The binder covers a patch of helix and neighbouring loop on an HNH domain-containing protein from Betaproteobacteria, a surface that mixes hydrophobic and charged side chains. The binder is a nanobody, with three variable loops (CDR1, CDR2 and CDR3) on a supporting framework. All structures and outcomes here are computed rather than measured, so real binding may differ.

The target sequence is MTPEQFVKQFRWSLETFQVAREAQFRCVYCGHSFFDSVDAWTQFNVDHLRPGSAGERDERAENKVAACWTCNKLKSNFDPGEGVAEANRDDLIGIAKEFIEKARQVRNAKVVAMREASRKLI

The starting nanobody sequence is QVQLQESGGGLVQPGGSLRLSCAASGFSLKDYFMRWYRQAPGEEREFVAFIVPSASYTNYADSVKGRFTISRDNGKNTLYLQMNSLKPEDTAVYFCVAKSPETDNSWGQGTQVTVSS

A model of the two together, with the target as the first chain:
Amino acid sequence: MTPEQFVKQFRWSLETFQVAREAQFRCVYCGHSFFDSVDAWTQFNVDHLRPGSAGERDERAENKVAACWTCNKLKSNFDPGEGVAEANRDDLIGIAKEFIEKARQVRNAKVVAMREASRKLI
Amino acid sequence: QVQLQESGGGLVQPGGSLRLSCAASGFSLKDYFMRWYRQAPGEEREFVAFIVPSASYTNYADSVKGRFTISRDNGKNTLYLQMNSLKPEDTAVYFCVAKSPETDNSWGQGTQVTVSS
């Protein structure tokens, strides 16, 4: 099946398809496949590696990756290239992964604490 | 109350070596992205080196690649910069900088490095 046949059959834009295909249809940060379930598919998003300042963003394909909504939320406005010498695309992804993992750990600890506290609500 | 204190600066001859330390207090260094910056008089701050929390990735300014090594010791809550083959153009105040998902950049006070004959 050609890329053109795929995007027509499944109603994708060609640009979004190319971003997802480059990521092997997985979140580049957590590795979960977007095809595992409806819930996983619902999480699909395009993340800008370098989010830009003041609403200006680099819209080139090199600055775009496939990411789940949860990882995108955890990354927030973090710019993995700020304060770093010239880093290639894979380096930027790796730096963002580290940030997301630390952010996930912090939020998971809060969720655990809230769960324990909720059991004591009167 | 993230606090960073650099040390290990001094006067050294060209070709010499220094090891800078950045001691962290009020937080655990293991969760932080760490950087070294430097600033010569009348110049803008310049990026020197970067290390991720896991230490699996490091990045250096072109001017210091192969001569400087950034490292971290989580047991001592300390960041290091090993500086070898020092040159007069390395003369600057060196700052460590810490960032986490929960914090903006926190800067140390700096330590002076002078490379002179």

Residues are numbered sequentially along each chain, without an antibody numbering scheme. On the target, the helical part of the patch includes D91, I95, E98, F99, K102 and V106, and the loop includes E82, G83 and V84. Each design is built from, and compared with, the best one so far, called the working design.

What happens with R35→Q in the binder's CDR1? The design underperforms badly in silico. R35 lies against the target's G83 and hydrogen bonds to the backbone of E82 and G83, whereas with glutamine the nanobody has no reliable placement. Glutamine can still donate hydrogen bonds, but it is shorter and uncharged, so arginine's reach or charge probably matters beside this acidic loop. R35 stays.

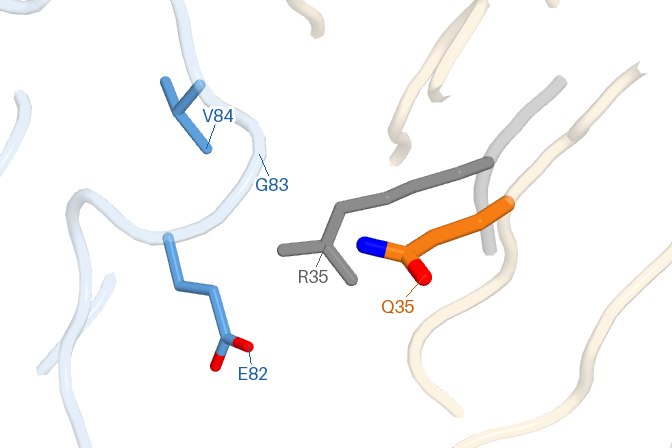
R35→Q beside target E82, G83 and V84, with the old side chain gray, the new one orange and the target's residues blue, as in all the close-ups. Here and below, any dashes link polar atoms that lie close in one sampled model; only those that persist from model to model count as bonds in the text.

How does Y57→F in CDR2 fare? The modelled interface deteriorates. Both rings rest on the target's D91 and I95, though elsewhere the binder's R35 loses its packing against G83. The substitution removes only a hydroxyl, which may suit the polar surroundings of D91, but the contacts at this position do not explain the decline. Tyrosine is kept.

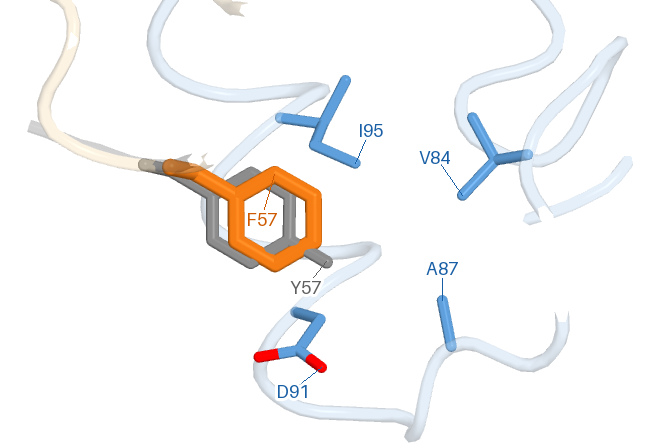
Y57→F near target V84, A87, D91 and I95.

What comes of making P53→Q and Y57→Q together in CDR2? The modelled interface deteriorates sharply. P53 sits against the target's K102 and Y57 against D91 and I95, but the double variant cannot be positioned with confidence. A rigid proline and a broad aromatic ring both give way to flexible polar side chains, which could cost both loop shape and packing. The two effects cannot be separated, and neither substitution is carried forward.

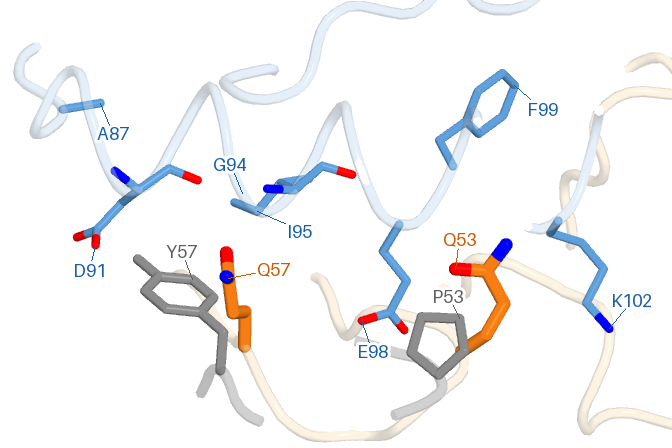
P53→Q and Y57→Q, with target residues including D91, I95, E98 and K102.

What does S54→Y do in the same loop? This design falls far short of the working design in silico. S54 hydrogen bonds to the target's E98 through both its backbone and its side chain, and with tyrosine no dependable complex emerges. Tyrosine also has a hydroxyl, but holds it at the far end of a large ring, probably too far out to reproduce this close fit. Serine remains.

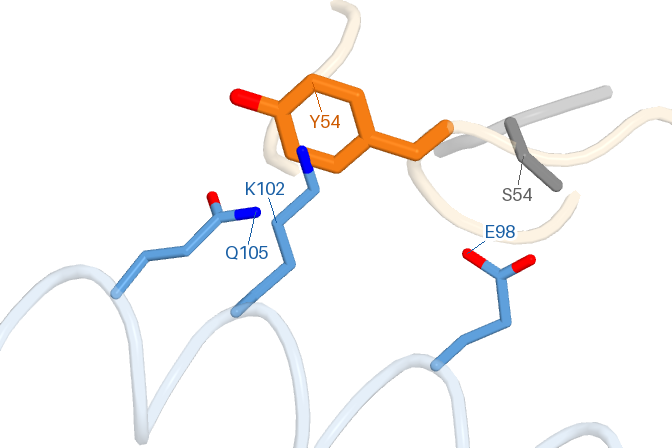
S54→Y laid onto the earlier design's pose, near target E98, K102 and Q105.

Next door in CDR2, what is the effect of A55→G? The modelled interface is essentially unchanged. Neither alanine nor glycine makes a lasting contact with the target, so the lost methyl group and the added backbone freedom appear to matter little. With nothing gained, the working design keeps A55.

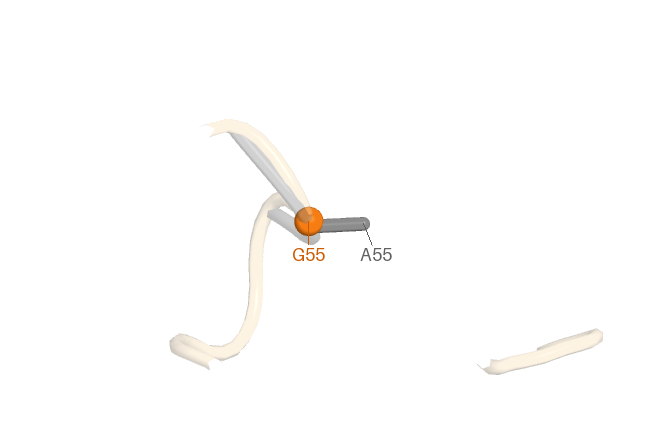
A55→G, with no target residue close enough to be drawn.

How does the binder respond to S54→E? It underperforms in silico. Glutamate keeps the backbone hydrogen bond to the target's E98, leans against that residue and forms a salt bridge with K102. However, it gives up serine's side-chain hydrogen bond and brings a negative charge close to the negative E98. These costs seem to outweigh the new salt bridge, a reminder to consider all the neighbours of an added charge. S54 is retained.

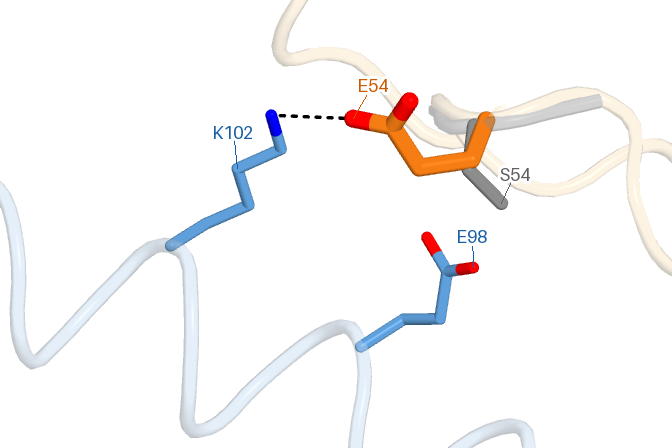
S54→E beside target E98 and K102.

What follows from F33→R in CDR1? The modelled interface deteriorates severely. F33 presses against the target's E98 and F99, while the arginine variant finds no convincing binding position. A positive charge might look like a good partner for E98, but the site probably needs a flat, nonpolar ring to cover F99 and the hydrocarbon part of the glutamate. The working design keeps F33.

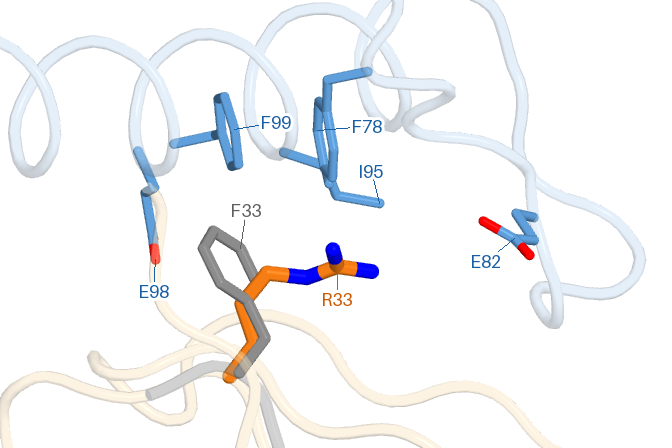
F33→R among target F78, E82, I95, E98 and F99.

How do P53→G and Y57→D work as a pair in CDR2? Together they underperform by a wide margin in silico. The proline's contact with target K102 and the tyrosine's with D91 and I95 give way to a complex too uncertain to interpret. Glycine may loosen the loop, while aspartate removes the ring and could put like charges together at D91. Either or both could be responsible, and both are dropped.

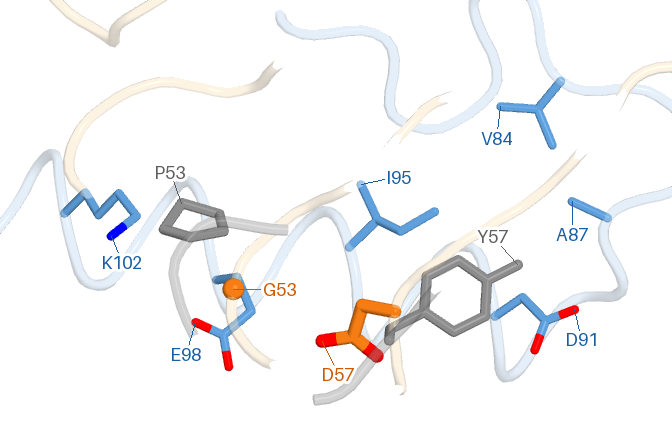
P53→G and Y57→D, with target residues including D91, I95, E98 and K102.

What does S56→T in CDR2 change? In silico, the design performs about as well as the working design. S56 hydrogen bonds to the target's E98, whereas threonine only grazes it. Since that loss has little effect, this hydrogen bond appears dispensable. The working design continues with serine.

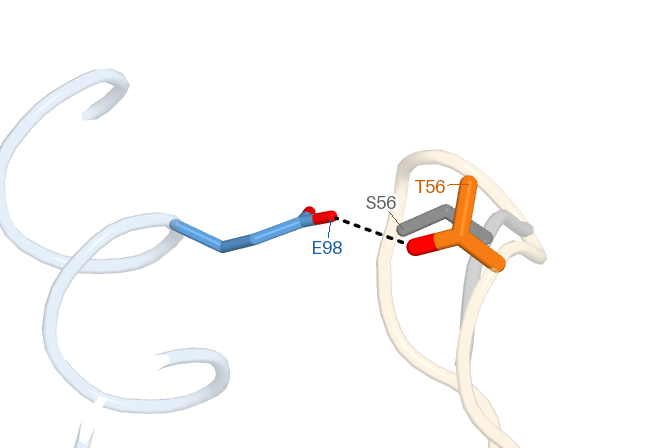
S56→T next to target E98.

What is the result of P53→R on its own? The design underperforms heavily in silico. Proline nestles against the target's K102, and with arginine there is no trustworthy arrangement of the two proteins. Repulsion from the lysine may contribute. The glutamine and glycine designs also lack this proline, so a need for its compact, rigid ring would fit all of them, although only this design tests the position alone. P53 stays.

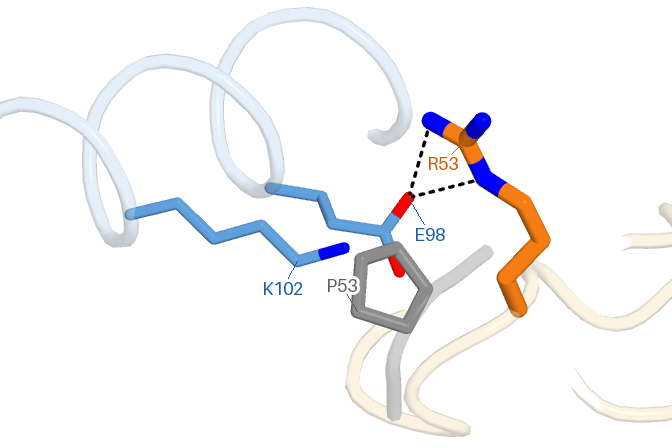
P53→R near target E98 and K102.

What happens when F33→K is combined with R35→Y in CDR1? The modelled interface deteriorates drastically. In the working design, F33 covers target E98 and F99 while R35 reaches the backbone of E82 and G83, but the variant has no well-defined placement. The loop still has an aromatic side chain and a positive one, now in exchanged places, which suggests that each kind of chemistry must face its own part of the target. Neither substitution can be singled out, and neither is kept.

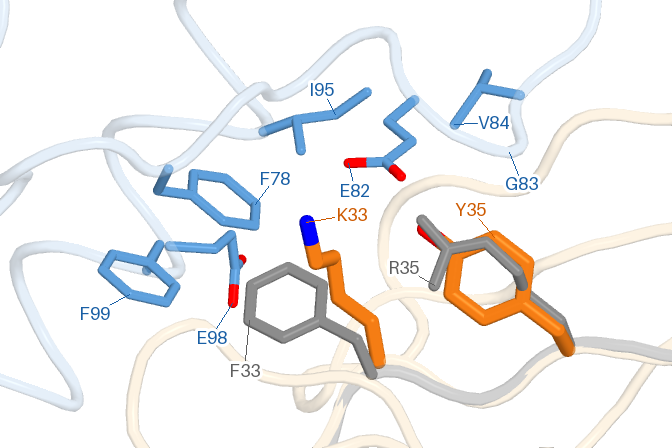
F33→K and R35→Y laid onto the earlier design's pose, with target residues including E82, G83, E98 and F99.

How does V52→T in CDR2 turn out? It outperforms the working design in silico. Valine simply rests against the target's E98. Threonine keeps that contact, adds a hydrogen bond to E98 and also touches I95. It has nearly valine's shape with a hydroxyl in place of one methyl, which plausibly suits a spot between a carboxylate and a hydrophobic side chain.

Contacts also shift elsewhere. The binder's F33 now touches target F78, and R35 trades its contacts with G83 and the loop backbone for packing and a salt bridge with E82. Those backbone hydrogen bonds therefore seem not to be essential. T52 joins the working design.

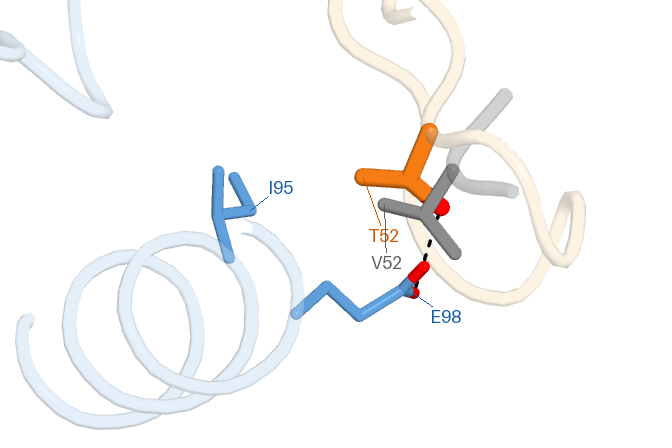
V52→T beside target I95 and E98.

What do L29→F in CDR1 and E102→D in CDR3 do together? The modelled interface improves. Binder position 29 has no persistent target contact with either side chain, and the shorter aspartate at binder position 102 lies against target V106 just as glutamate does. Elsewhere, the binder loses the packing of F33 on F78 and of R35 on E82, along with a hydrogen bond from its Y37 to E82. These contacts do not explain the gain, and neither substitution can be credited alone. Both are carried forward.

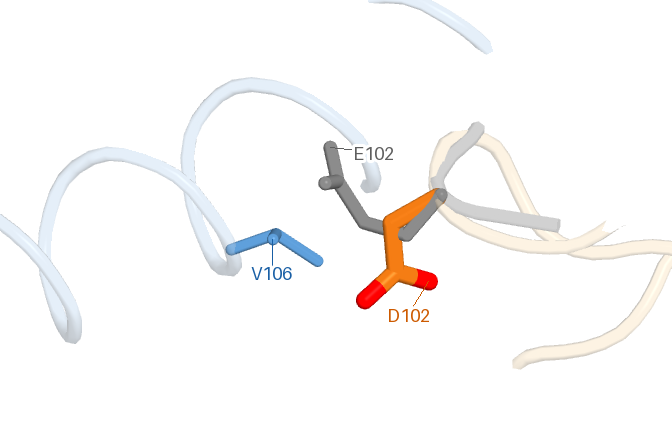
The binder's E102→D next to target V106.

What is the effect of T52→K in CDR2? The design underperforms greatly in silico. Lysine keeps contact with the target's I95 and replaces threonine's packing and hydrogen bond at E98 with a salt bridge. The three contacts just lost around F78 and E82 return, but the binder's S54 loses both its hydrogen bonds to E98, and Y57 loses a contact with target G94. The long side chain probably disturbs the close fit of CDR2 against the helix, which a salt bridge does not make up for. T52 is retained.

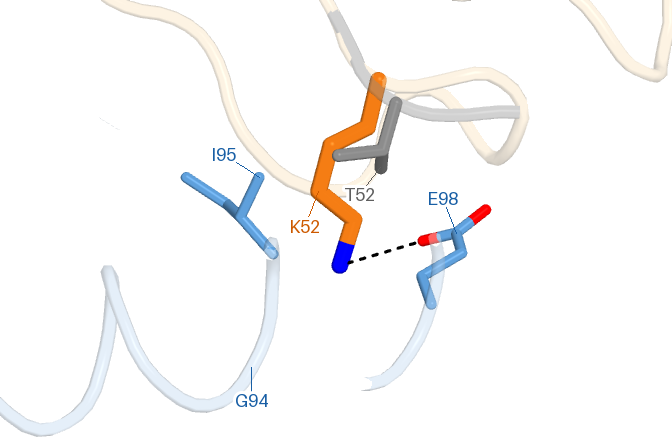
T52→K near target G94, I95 and E98.

How does N59→I in CDR2 compare? The modelled interface improves with this substitution. In the working design, asparagine lies against the target's V84, and isoleucine touches both V84 and I95. A branched hydrocarbon side chain likely suits these two hydrophobic residues better than a polar amide does, and it spans the target's loop and helix. I59 enters the working design.

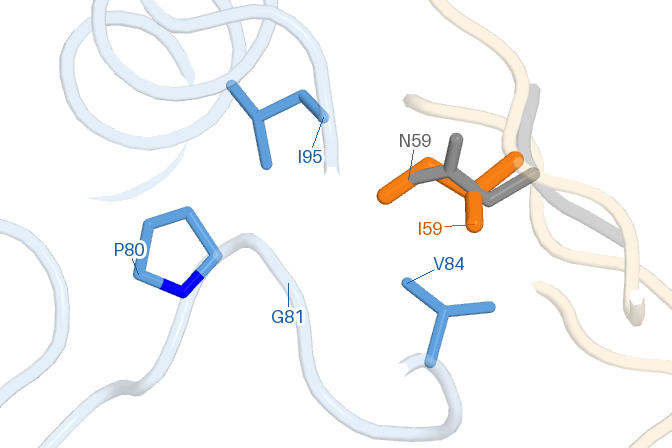
N59→I among target P80, G81, V84 and I95.

What does S54→Y do now that T52, F29, D102 and I59 are in place? Once again, the modelled interface deteriorates steeply. Serine still makes its backbone and side-chain hydrogen bonds to target E98, and the tyrosine variant again lacks a credible placement. Taken with the glutamate result, this suggests that the position needs a small hydrogen bond donor in either background. S54 stays.

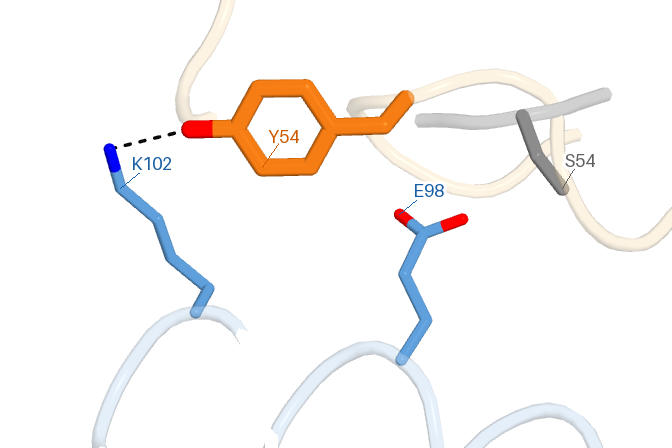
S54→Y near target E98 and K102.

The best design overall carries L29→F, V52→T, N59→I and E102→D. It far outperforms the starting nanobody in silico, and its interface is predicted with confidence.

Its sequence is QVQLQESGGGLVQPGGSLRLSCAASGFSFKDYFMRWYRQAPGEEREFVAFITPSASYTIYADSVKGRFTISRDNGKNTLYLQMNSLKPEDTAVYFCVAKSPDTDNSWGQGTQVTVSS

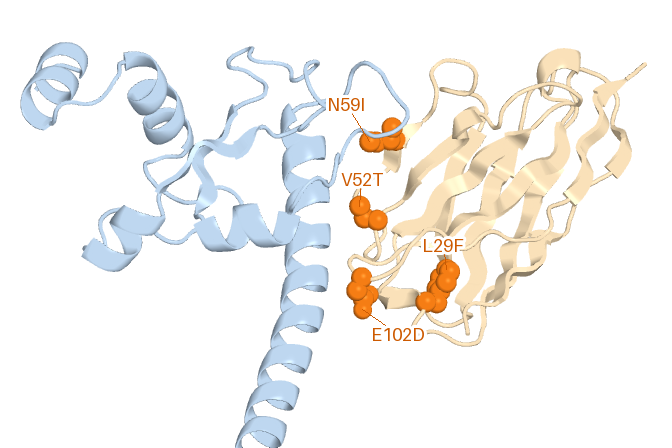
The whole final complex, with the target pale blue, the binder pale orange and the side chains that differ from the start as orange spheres.

Against this target, the predictions favor small hydroxyl side chains at binder positions 52 and 54, where threonine and serine hydrogen bond to the target's E98. Around them, they favor close packing: the binder's F33 on E98 and F99, P53 on K102, Y57 with its hydroxyl intact on D91, G94 and I95, and a hydrophobic I59 across V84 and I95. At the target's loop, they favor a long, positive R35 paired with E82.

The binder's D31 forms a salt bridge with target K102, F47 covers G83 and V84, F50 meets I95, and P101 lies on F99, K102 and A103, though none of these positions is tested by substitution. F29 and D102 are supported only as a pair, while positions 55 and 56 tolerate the small changes tried.

The predictions disfavor long or bulky side chains at binder positions 52 and 54, a negative charge beside target E98, a positive residue in place of F33, and the loss of P53 or R35. On this surface, a new salt bridge is not expected to compensate for disrupting the short hydrogen-bonding side chains that hold E98.